The starting design is a nanobody (VHH) directed at tRNA pseudouridine synthase A from Blochmanniella floridana. All structures and binding effects described here come from computation rather than experiment.

Target sequence: MQKLVLGVEYDGSMYCGWQKQKCVSSIQSCLEYALSKVSSESILVFCGGRTDSGVHALEQIVHFETQLKCSRSAWTLGVNCHLPNDICVRWVSEVDNSFHARFSAISRRYCYFIYNNRIRSAVFCKRVWSYSRFLDVNKMSKAAQYLLGENDFSVFRSSGSQSCSTNRNIYHLRVIRQGHYVVIDIRANAFLYRMVRNIVGSLVEVGCGNKPVTWILELLKNYRGSLNRITAPASGLYLVEIKYPRYYLFQK

Starting nanobody: QVQLQESGGGLVQAGGSLRLSCAASGTTLSTYVVGWYRQAPGKEREFVATILSNGFTAYADSVKGRFTISRDNAKNTVYLQMNSLKPEDTAVYYCAVESPYDDDDDYWGQGTQVTVSS

Backbone model:
């Protein structure tokens, strides 16, 4: 039995998330089907960071076990022949049997893309958040500073979460403007259910002028009362990297 | 600046036990990935064991079942308990840390000698 790791890219717009569920399309079910066709086995996969319905990945990390020994081309080009065009295995690597895509991960990094223009994006309508009001990224960046480090992020968790703890550690959080695009780049040890999208929605309330910079600190430290925060759309969210201990150096 | 100090090495007979310690100053180890590596004379440095901040542990196949890595956050120290030692375990053992932050480098200790006689 050999353990393999995959780097997987997908456009999530046509899928009901990563997680396999009855009677819905999922990234997991498509990938398990394609791997099983190549290996003639019933393959079960595990990912490093489950993504919600409509959320994308540039590099999701997936592991599985197989008895088949074959070429890297079979696991990449061969598997891709059995996948829809919006899901692609980018690379495969052998990995030590101790590896687990979820539990061995140090951190997850997401980028959120906002097309900040009066007129919406037609070409990228399912791959960005089109936002028509001007966003003051300097104010958003200042507000983002309150979120750095270890905090209780329960205010940014959506209902339906199964996590036992609401404490997380945000290692970086950057807000950058590039032309019409505003990009939020965030890395943490892990994220609560919809945490990134709720953070982005709250930062946008600051950026558009609906809330002061200090409102983010109030949410984090002294949250009380009615919940009027906006959850940013899934369309703008991309899982871009999962970091692992250097021992698990992947051959990409 | 992060500094790592290994201790607990020495000479031991085959089948014996040693406990290595890695104490840190200049940082708190609880947020870091901490690993033990070893290098025998004339050989490349090799992985032994690691512990992540979430408590996940991993071991090289050559030491699995014999070695145990653990952490004491109150003492800011990581341990490697080495049982059923073999002559092949003879090496200089290094403590190393990996930062979860994007721009940080890894840090290495100076090493502690472990010698297992037959």
């Amino acid at each position: 039995m050999q353990k393999l790791v995959l780097g997987v890219e997908y456009d999530g717009s046509m899928y009901c998330g990563w997680q396999k569920q009855k009677c819905v399309s999922s990234i997991q079910s498509c990938l398990e089907y394609a791997l099983s066709k190549v290996s003639s086995e019933s393959i079960l996969v595990f990912c490093g960071g489950r993504t919600d319905s409509g959320v994308h990945a540039l590099e999701q990390i997936v592991h599985f076990e197989t008895q088949l020994k074959c070429s890297r081309s079979a696991w990449t080009l061969g598997v891709n022949c059995h996948l829809p065009n919006d899901i692609c295995v980018r690379w495969v690597s052998e990995v030590d049997n101790s590896f687990h895509a979820r539990f061995s991960a140090i951190s997850r990094r997401y980028c959120y893309f906002i097309y900040n223009n009066r007129i919406r994006s037609a070409v990228f309508c399912k791959r960005v958040w089109s936002y028509s009001r001007f966003l003051d990224v300097n104010k958003m960046s200042k507000a983002a500073q309150y979120l750095l480090g270890e905090n209780d992020f329960s205010v940014f968790r959506s209902s339906g979460s199964q996590s036992c703890s609401t404490n997380r550690n945000i290692y970086h959080l950057r807000v950058i403007r590039q032309g019409h695009y505003v990009v939020i780049d965030i890395r943490a040890n892990a994220f609560l259910y919809r945490m990134v999208r709720n953070i982005v929605g709250s930062l946008v309330e600051v950026g558009c002028g609906n809330k002061p910079v200090t409102w983010i600190l109030e949410l984090l430290k002294n949250y009380r009362g009615s919940l009027n925060r906006i959850t940013a759309p899934a369309s703008g969210l991309y899982l871009v990297e999962i970091k692992y201990p250097r021992y698990y150096l992947f051959q990409k | 600046q992060v500094q790592l100090q290994e201790s607990g090495g020495g000479l031991v007979q085959a089948g014996g036990s040693l406990r290595l310690s890695c104490a840190a100053s200049g940082t708190t180890l609880s947020t870091y990935v901490v690993g033990w590596y070893r290098q025998a004379p004339g050989k490349e440095r090799e992985f032994v064991a690691t512990i992540l901040s979430n408590g996940f542990t991993a071991y090289a196949d050559s030491v699995k079942g014999r070695f145990t890595i653990s952490r004491d956050n109150a003492k800011n120290t990581v341990y490697l308990q080495m049982n059923s030692l073999k002559p092949e375990d003879t090496a200089v053992y290094y403590c190393a840390v990996e930062s979860p932050y994007d721009d940080d480098d890894d840090y290495w200790g100076q090493g502690t000698q472990v010698t297992v006689s037959s």

Residues are numbered sequentially along each chain, not by an antibody scheme, and belong to the binder unless marked as the target's.

V33 in CDR1 rests against target I106 and P245, while L52, N54 and F56 in CDR2 gather around target F103 and S104. In CDR3, E98 and D106 engage target R246, P100 and Y101 lie against target Y171, and D102 forms salt bridges with target R174 and R187. Framework residue F47 meets target Y247. This design is the first running best.

## Mutant 1: S53F + D102Y

The likely effect of S53F + D102Y is that binding gets stronger. S53 has no stable partner, whereas F53 reaches target I106 and N189. Y102 gives up the aspartate's salt bridges and its hydrogen bond to target H172. Instead it lies along target E241 and K243 and hydrogen-bonds to the backbone of target I242 and Y244.

The whole binder shifts, bringing T28, S30 and T31 to target E150. The rings probably add buried surface, but this comparison cannot divide the credit between them. Both changes enter the running best.

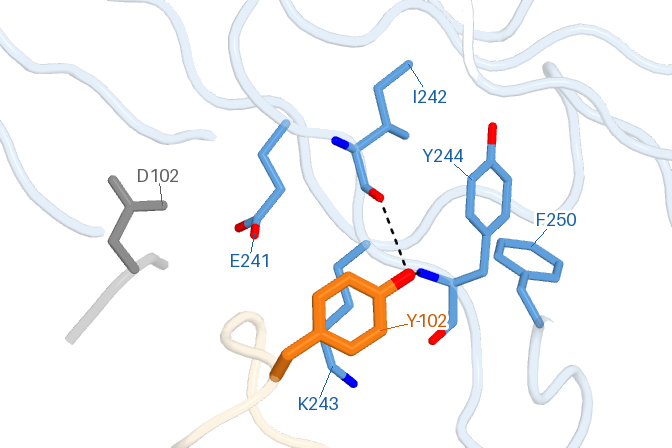
D102Y, with the old binder overlaid on the new pose, shows the old side chain in gray, the new one in orange, and target E241, I242, K243, Y244 and F250 in blue. These views use one predicted model apiece and draw its polar contacts as dashes; only those that persist from model to model count as bonds in the text.

## Mutant 2: V33I

The V33I variant is predicted to bind the target much worse. V33 touches target I106, but with isoleucine there is no reliable model of the complex. The change adds only a methylene group and keeps the side chain hydrophobic, which suggests a shortage of room. Valine stays.

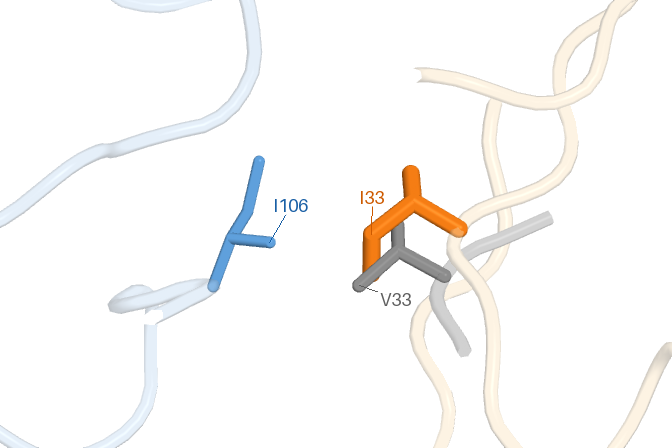
V33I is shown beside target I106.

## Mutant 3: D104G

D104G appears beneficial to predicted binding. Aspartate and glycine both hydrogen-bond to target R246 through their own backbone, so the contacts do not explain the gain. Glycine may let the loop bend more comfortably, or relieve repulsion within an acidic CDR3. The change joins the running best.

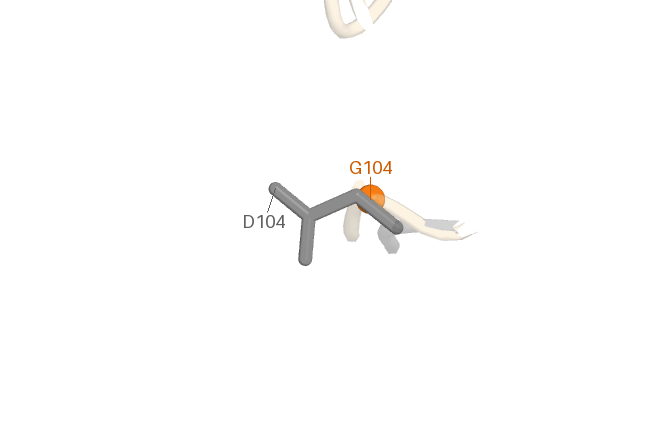
D104G is shown with no target residue near enough to be drawn.

## Mutant 4: E98W

The likely effect of E98W is that binding gets far weaker. In the running best, E98 lies against target I106, P245 and R246, forms salt bridges with target K243 and R246, and hydrogen-bonds to the latter's backbone. The tryptophan mutant cannot be placed with confidence. A bulky, neutral ring is presumably a poor substitute for a carboxylate between basic residues, and E98 is retained.

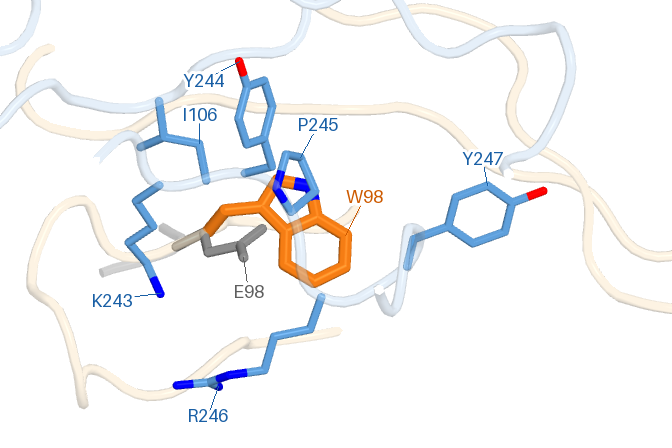
E98W is shown among target I106, K243, P245 and R246.

## Mutant 5: S99D + D106E

The S99D + D106E variant is expected to bind much worse. S99 ordinarily makes a backbone hydrogen bond to target K243, and D106 a salt bridge with target R246. With both changed, the binding position becomes uncertain. The added charge at 99 might disturb the loop, or the longer acid at 106 might misalign the salt bridge. Neither is tested alone, and neither is kept.

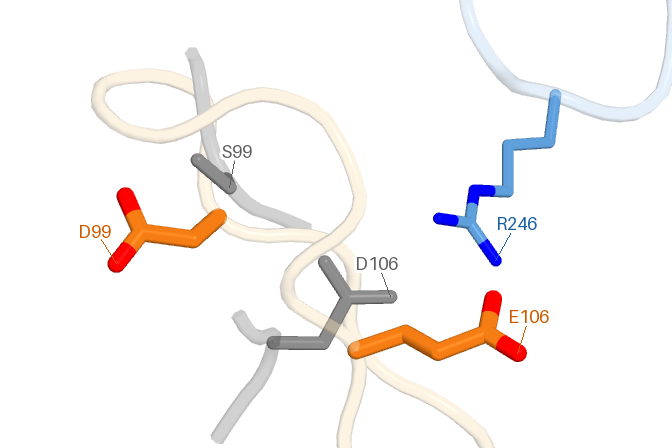
S99D + D106E is shown with target R246.

## Mutant 6: Y32F + P100Y

Y32F + P100Y appears highly detrimental to predicted binding. Y32 hydrogen-bonds to target N169 and, like P100, leans on target Y171. The backbone of P100 also hydrogen-bonds to target S107 and R187. No dependable arrangement emerges for the mutant, which lacks both the hydroxyl at 32 and proline's constraint on the loop. Either loss, or the new bulk at 100, could be responsible. The running best is unchanged.

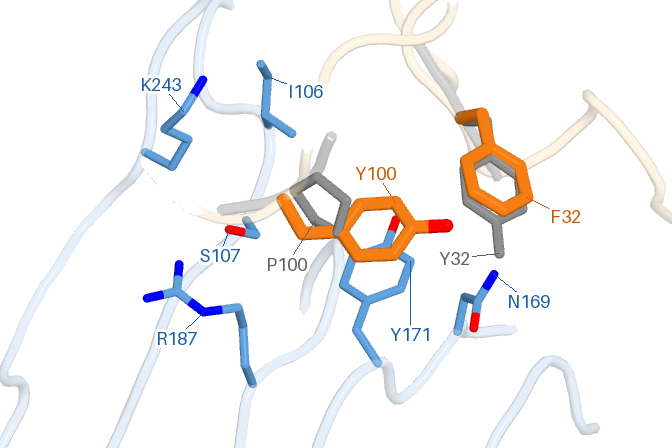
Y32F + P100Y is shown near target S107, N169, Y171 and R187.

## Mutant 7: F56V

The likely effect of F56V is that binding gets much weaker. The phenylalanine ring spans target F103, S104 and Y248, while valine reaches only target F103. A short, branched side chain seems unable to cover this largely aromatic patch, even though it is hydrophobic. F56 stays.

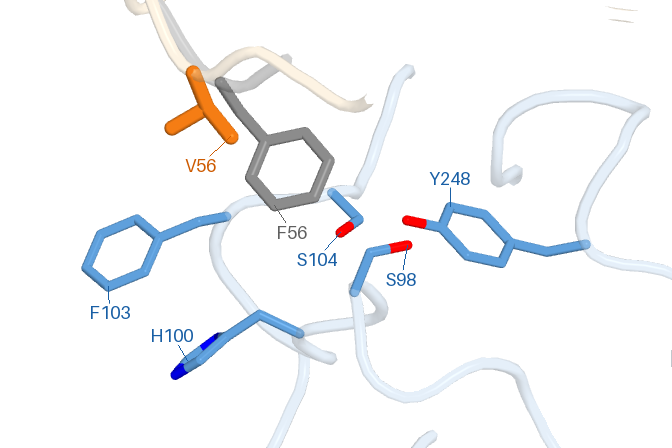
F56V is shown facing target F103, S104 and Y248.

## Mutant 8: Y102E

The Y102E variant binds far worse in the prediction. Y102's packing against target E241 and K243 disappears, as do its hydrogen bonds with target I242, Y244 and R246. The new carboxylate sits near target E241, where like charges probably repel. Next door, Y101 trades a hydrogen bond to target H172 for one to the backbone of target Y171.

The starting aspartate found basic partners, but in a different pose. In the present one, a neutral ring seems to suit the site much better, and Y102 remains.

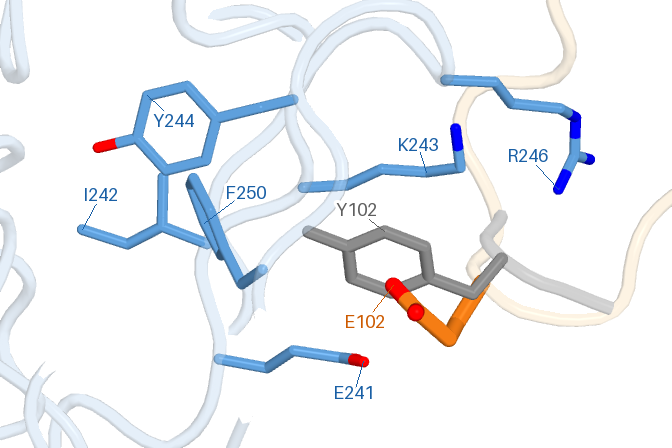
Y102E is shown beside target E241, I242, K243, Y244 and R246.

## Mutant 9: E98S

E98S appears very damaging to modelled binding. The mutant has no convincing fit to the target, and serine has neither the length nor the charge to reproduce glutamate's salt bridges with target K243 and R246. Since both small and large neutral replacements fare badly, bulk alone is an unlikely explanation for mutant 4. The carboxylate itself probably matters, and it is kept.

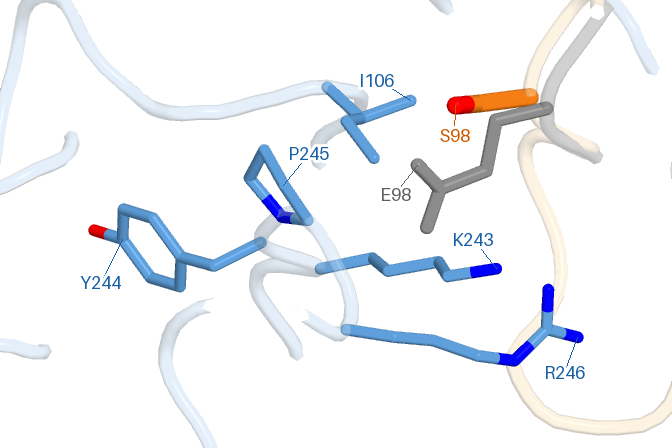
E98S is shown among target I106, K243, P245 and R246.

## Mutant 10: V33A

The likely effect of V33A is that binding gets much stronger. Alanine still touches target I106, and the differences lie elsewhere. L52 now meets target I106 too, F53 moves off that residue and gains target A190, and the backbone of Y101 hydrogen-bonds to target R246.

Trimming the side chain seems to let the surrounding loops settle more snugly, consistent with the crowding inferred for isoleucine. A33 is carried into the running best.

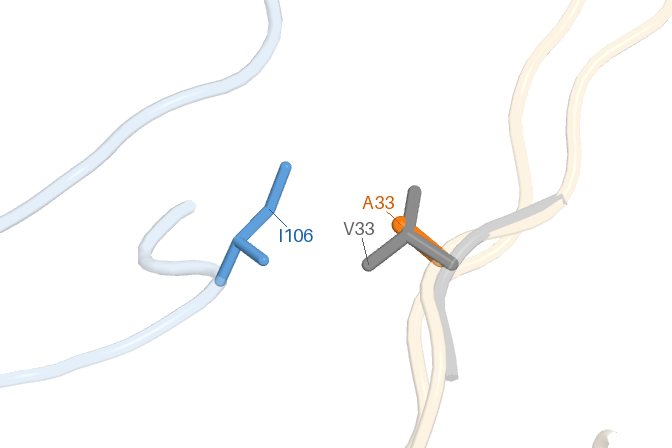
V33A is shown beside target I106.

## Mutant 11: A33F

The A33F variant is computed to bind far worse. Phenylalanine reaches target P245 as well as I106, but the backbone hydrogen bond from Y101 to target R246 is lost. The ring may act as a wedge that holds the partners apart, so extra local contact need not improve the overall fit. Alanine stays.

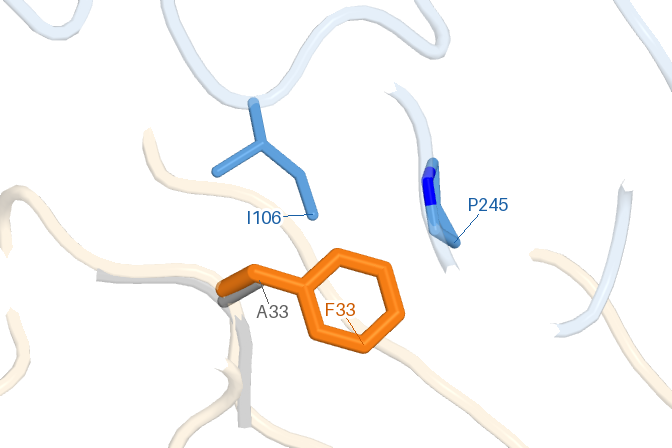
A33F is shown against target I106 and P245.

## Mutant 12: F53T

F53T appears strongly detrimental to predicted binding. F53 covers target N189 and A190, whereas threonine only grazes target N189. CDR1 suffers too: T28 and S30 lose their hydrogen bonds to target E150, and Y32 loses its bond to target N169. This single change suggests that the ring helps hold the neighboring loop against the target. F53 is retained.

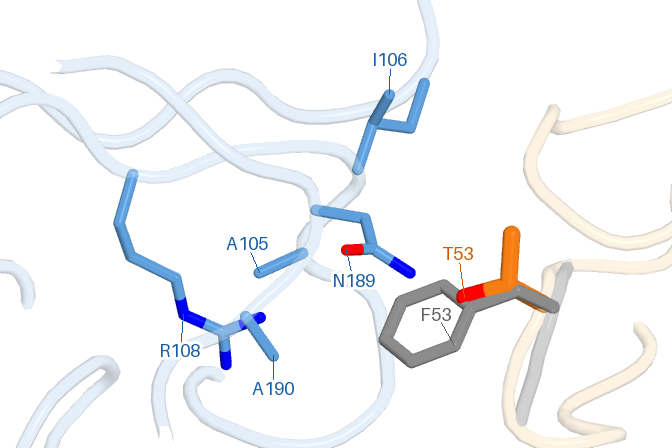
F53T is shown near target I106, N189 and A190.

## Mutant 13: F53V + Y101L

The likely effect of F53V + Y101L is that binding gets far weaker, and the mutant's placement is unreliable. Besides removing the ring that covers target N189 and A190, the changes remove one that lies against target Y171, H172 and R187. Y101 also hydrogen-bonds to target H172, which leucine's side chain cannot do. Shrinking position 53 may be harmful enough by itself, as with threonine, so the cost of Y101L is unknown. Both aromatic residues stay.

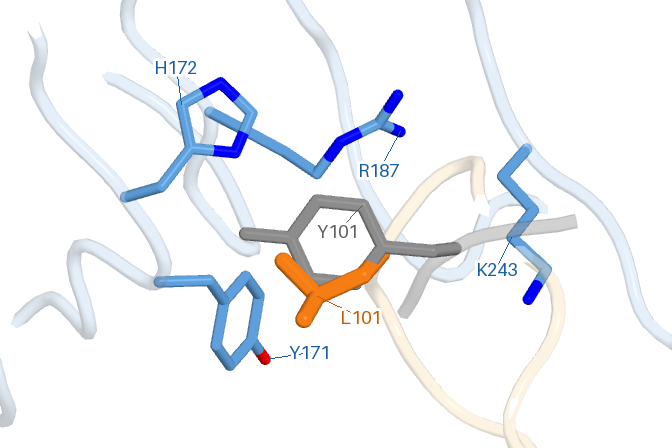
Y101L is shown near target Y171, H172 and R187.

## Mutant 14: F56M

The F56M variant is predicted to bind worse. Of the ring's current partners, target F103 and S104, methionine keeps only the first, and Y101 loses its backbone hydrogen bond to target R246. A flexible chain probably covers this surface less well than a flat ring. The change is dropped.

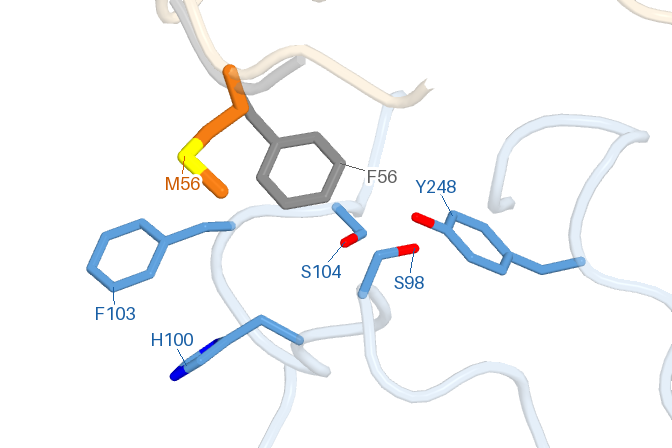
F56M is shown facing target F103 and S104.

## Mutant 15: F56Y

F56Y appears detrimental to computed binding. Tyrosine keeps target F103 and S104, adds contact with target H100 and hydrogen-bonds to the backbone of target S98. However, L52 loses touch with target I106. The contacts do not fully explain the result, though accommodating the hydroxyl may displace CDR2. Phenylalanine is kept.

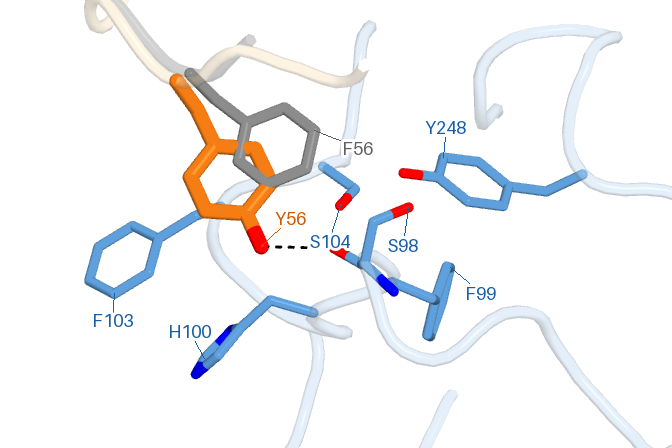
F56Y is shown with target S98, H100, F103 and S104.

## The resulting design

The best design overall is mutant 10, which carries V33A + S53F + D102Y + D104G. It has a confidently modelled interface and is predicted to bind far better than the starting nanobody.

Final sequence: QVQLQESGGGLVQAGGSLRLSCAASGTTLSTYAVGWYRQAPGKEREFVATILFNGFTAYADSVKGRFTISRDNAKNTVYLQMNSLKPEDTAVYYCAVESPYYDGDDYWGQGTQVTVSS

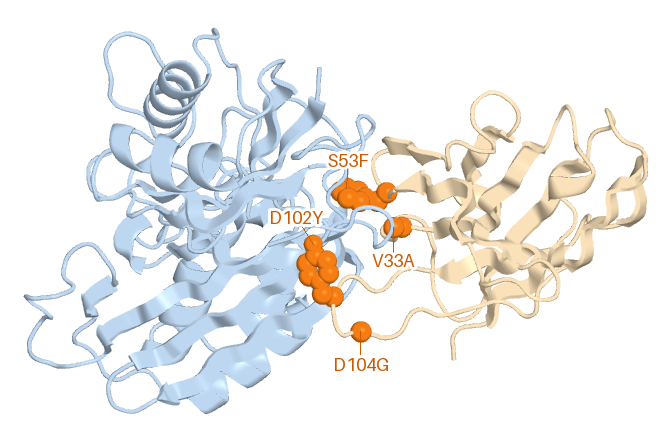
The final complex has the target in pale blue, the binder in pale orange and the side chains that differ from the start as orange spheres.

## What this target wants

The predictions favor glutamate at binder position 98, between target K243 and R246, with aromatic residues elsewhere in the interface: phenylalanine at 53 against target N189 and A190, phenylalanine at 56 against target F103 and S104, and tyrosine at 102 along target residues 241 to 244. They favor small residues at two positions, alanine at 33 opposite target I106 and glycine at 104 in CDR3. Y32, S99, P100, Y101 and D106 also contribute contacts and seem worth preserving, although they were changed only in double mutants.

The predictions argue against bulk at 33, neutral replacements at 98, small side chains at 53 and an acid at 102 facing target E241. At 56, they disfavor both losing the ring and adding a hydroxyl to it.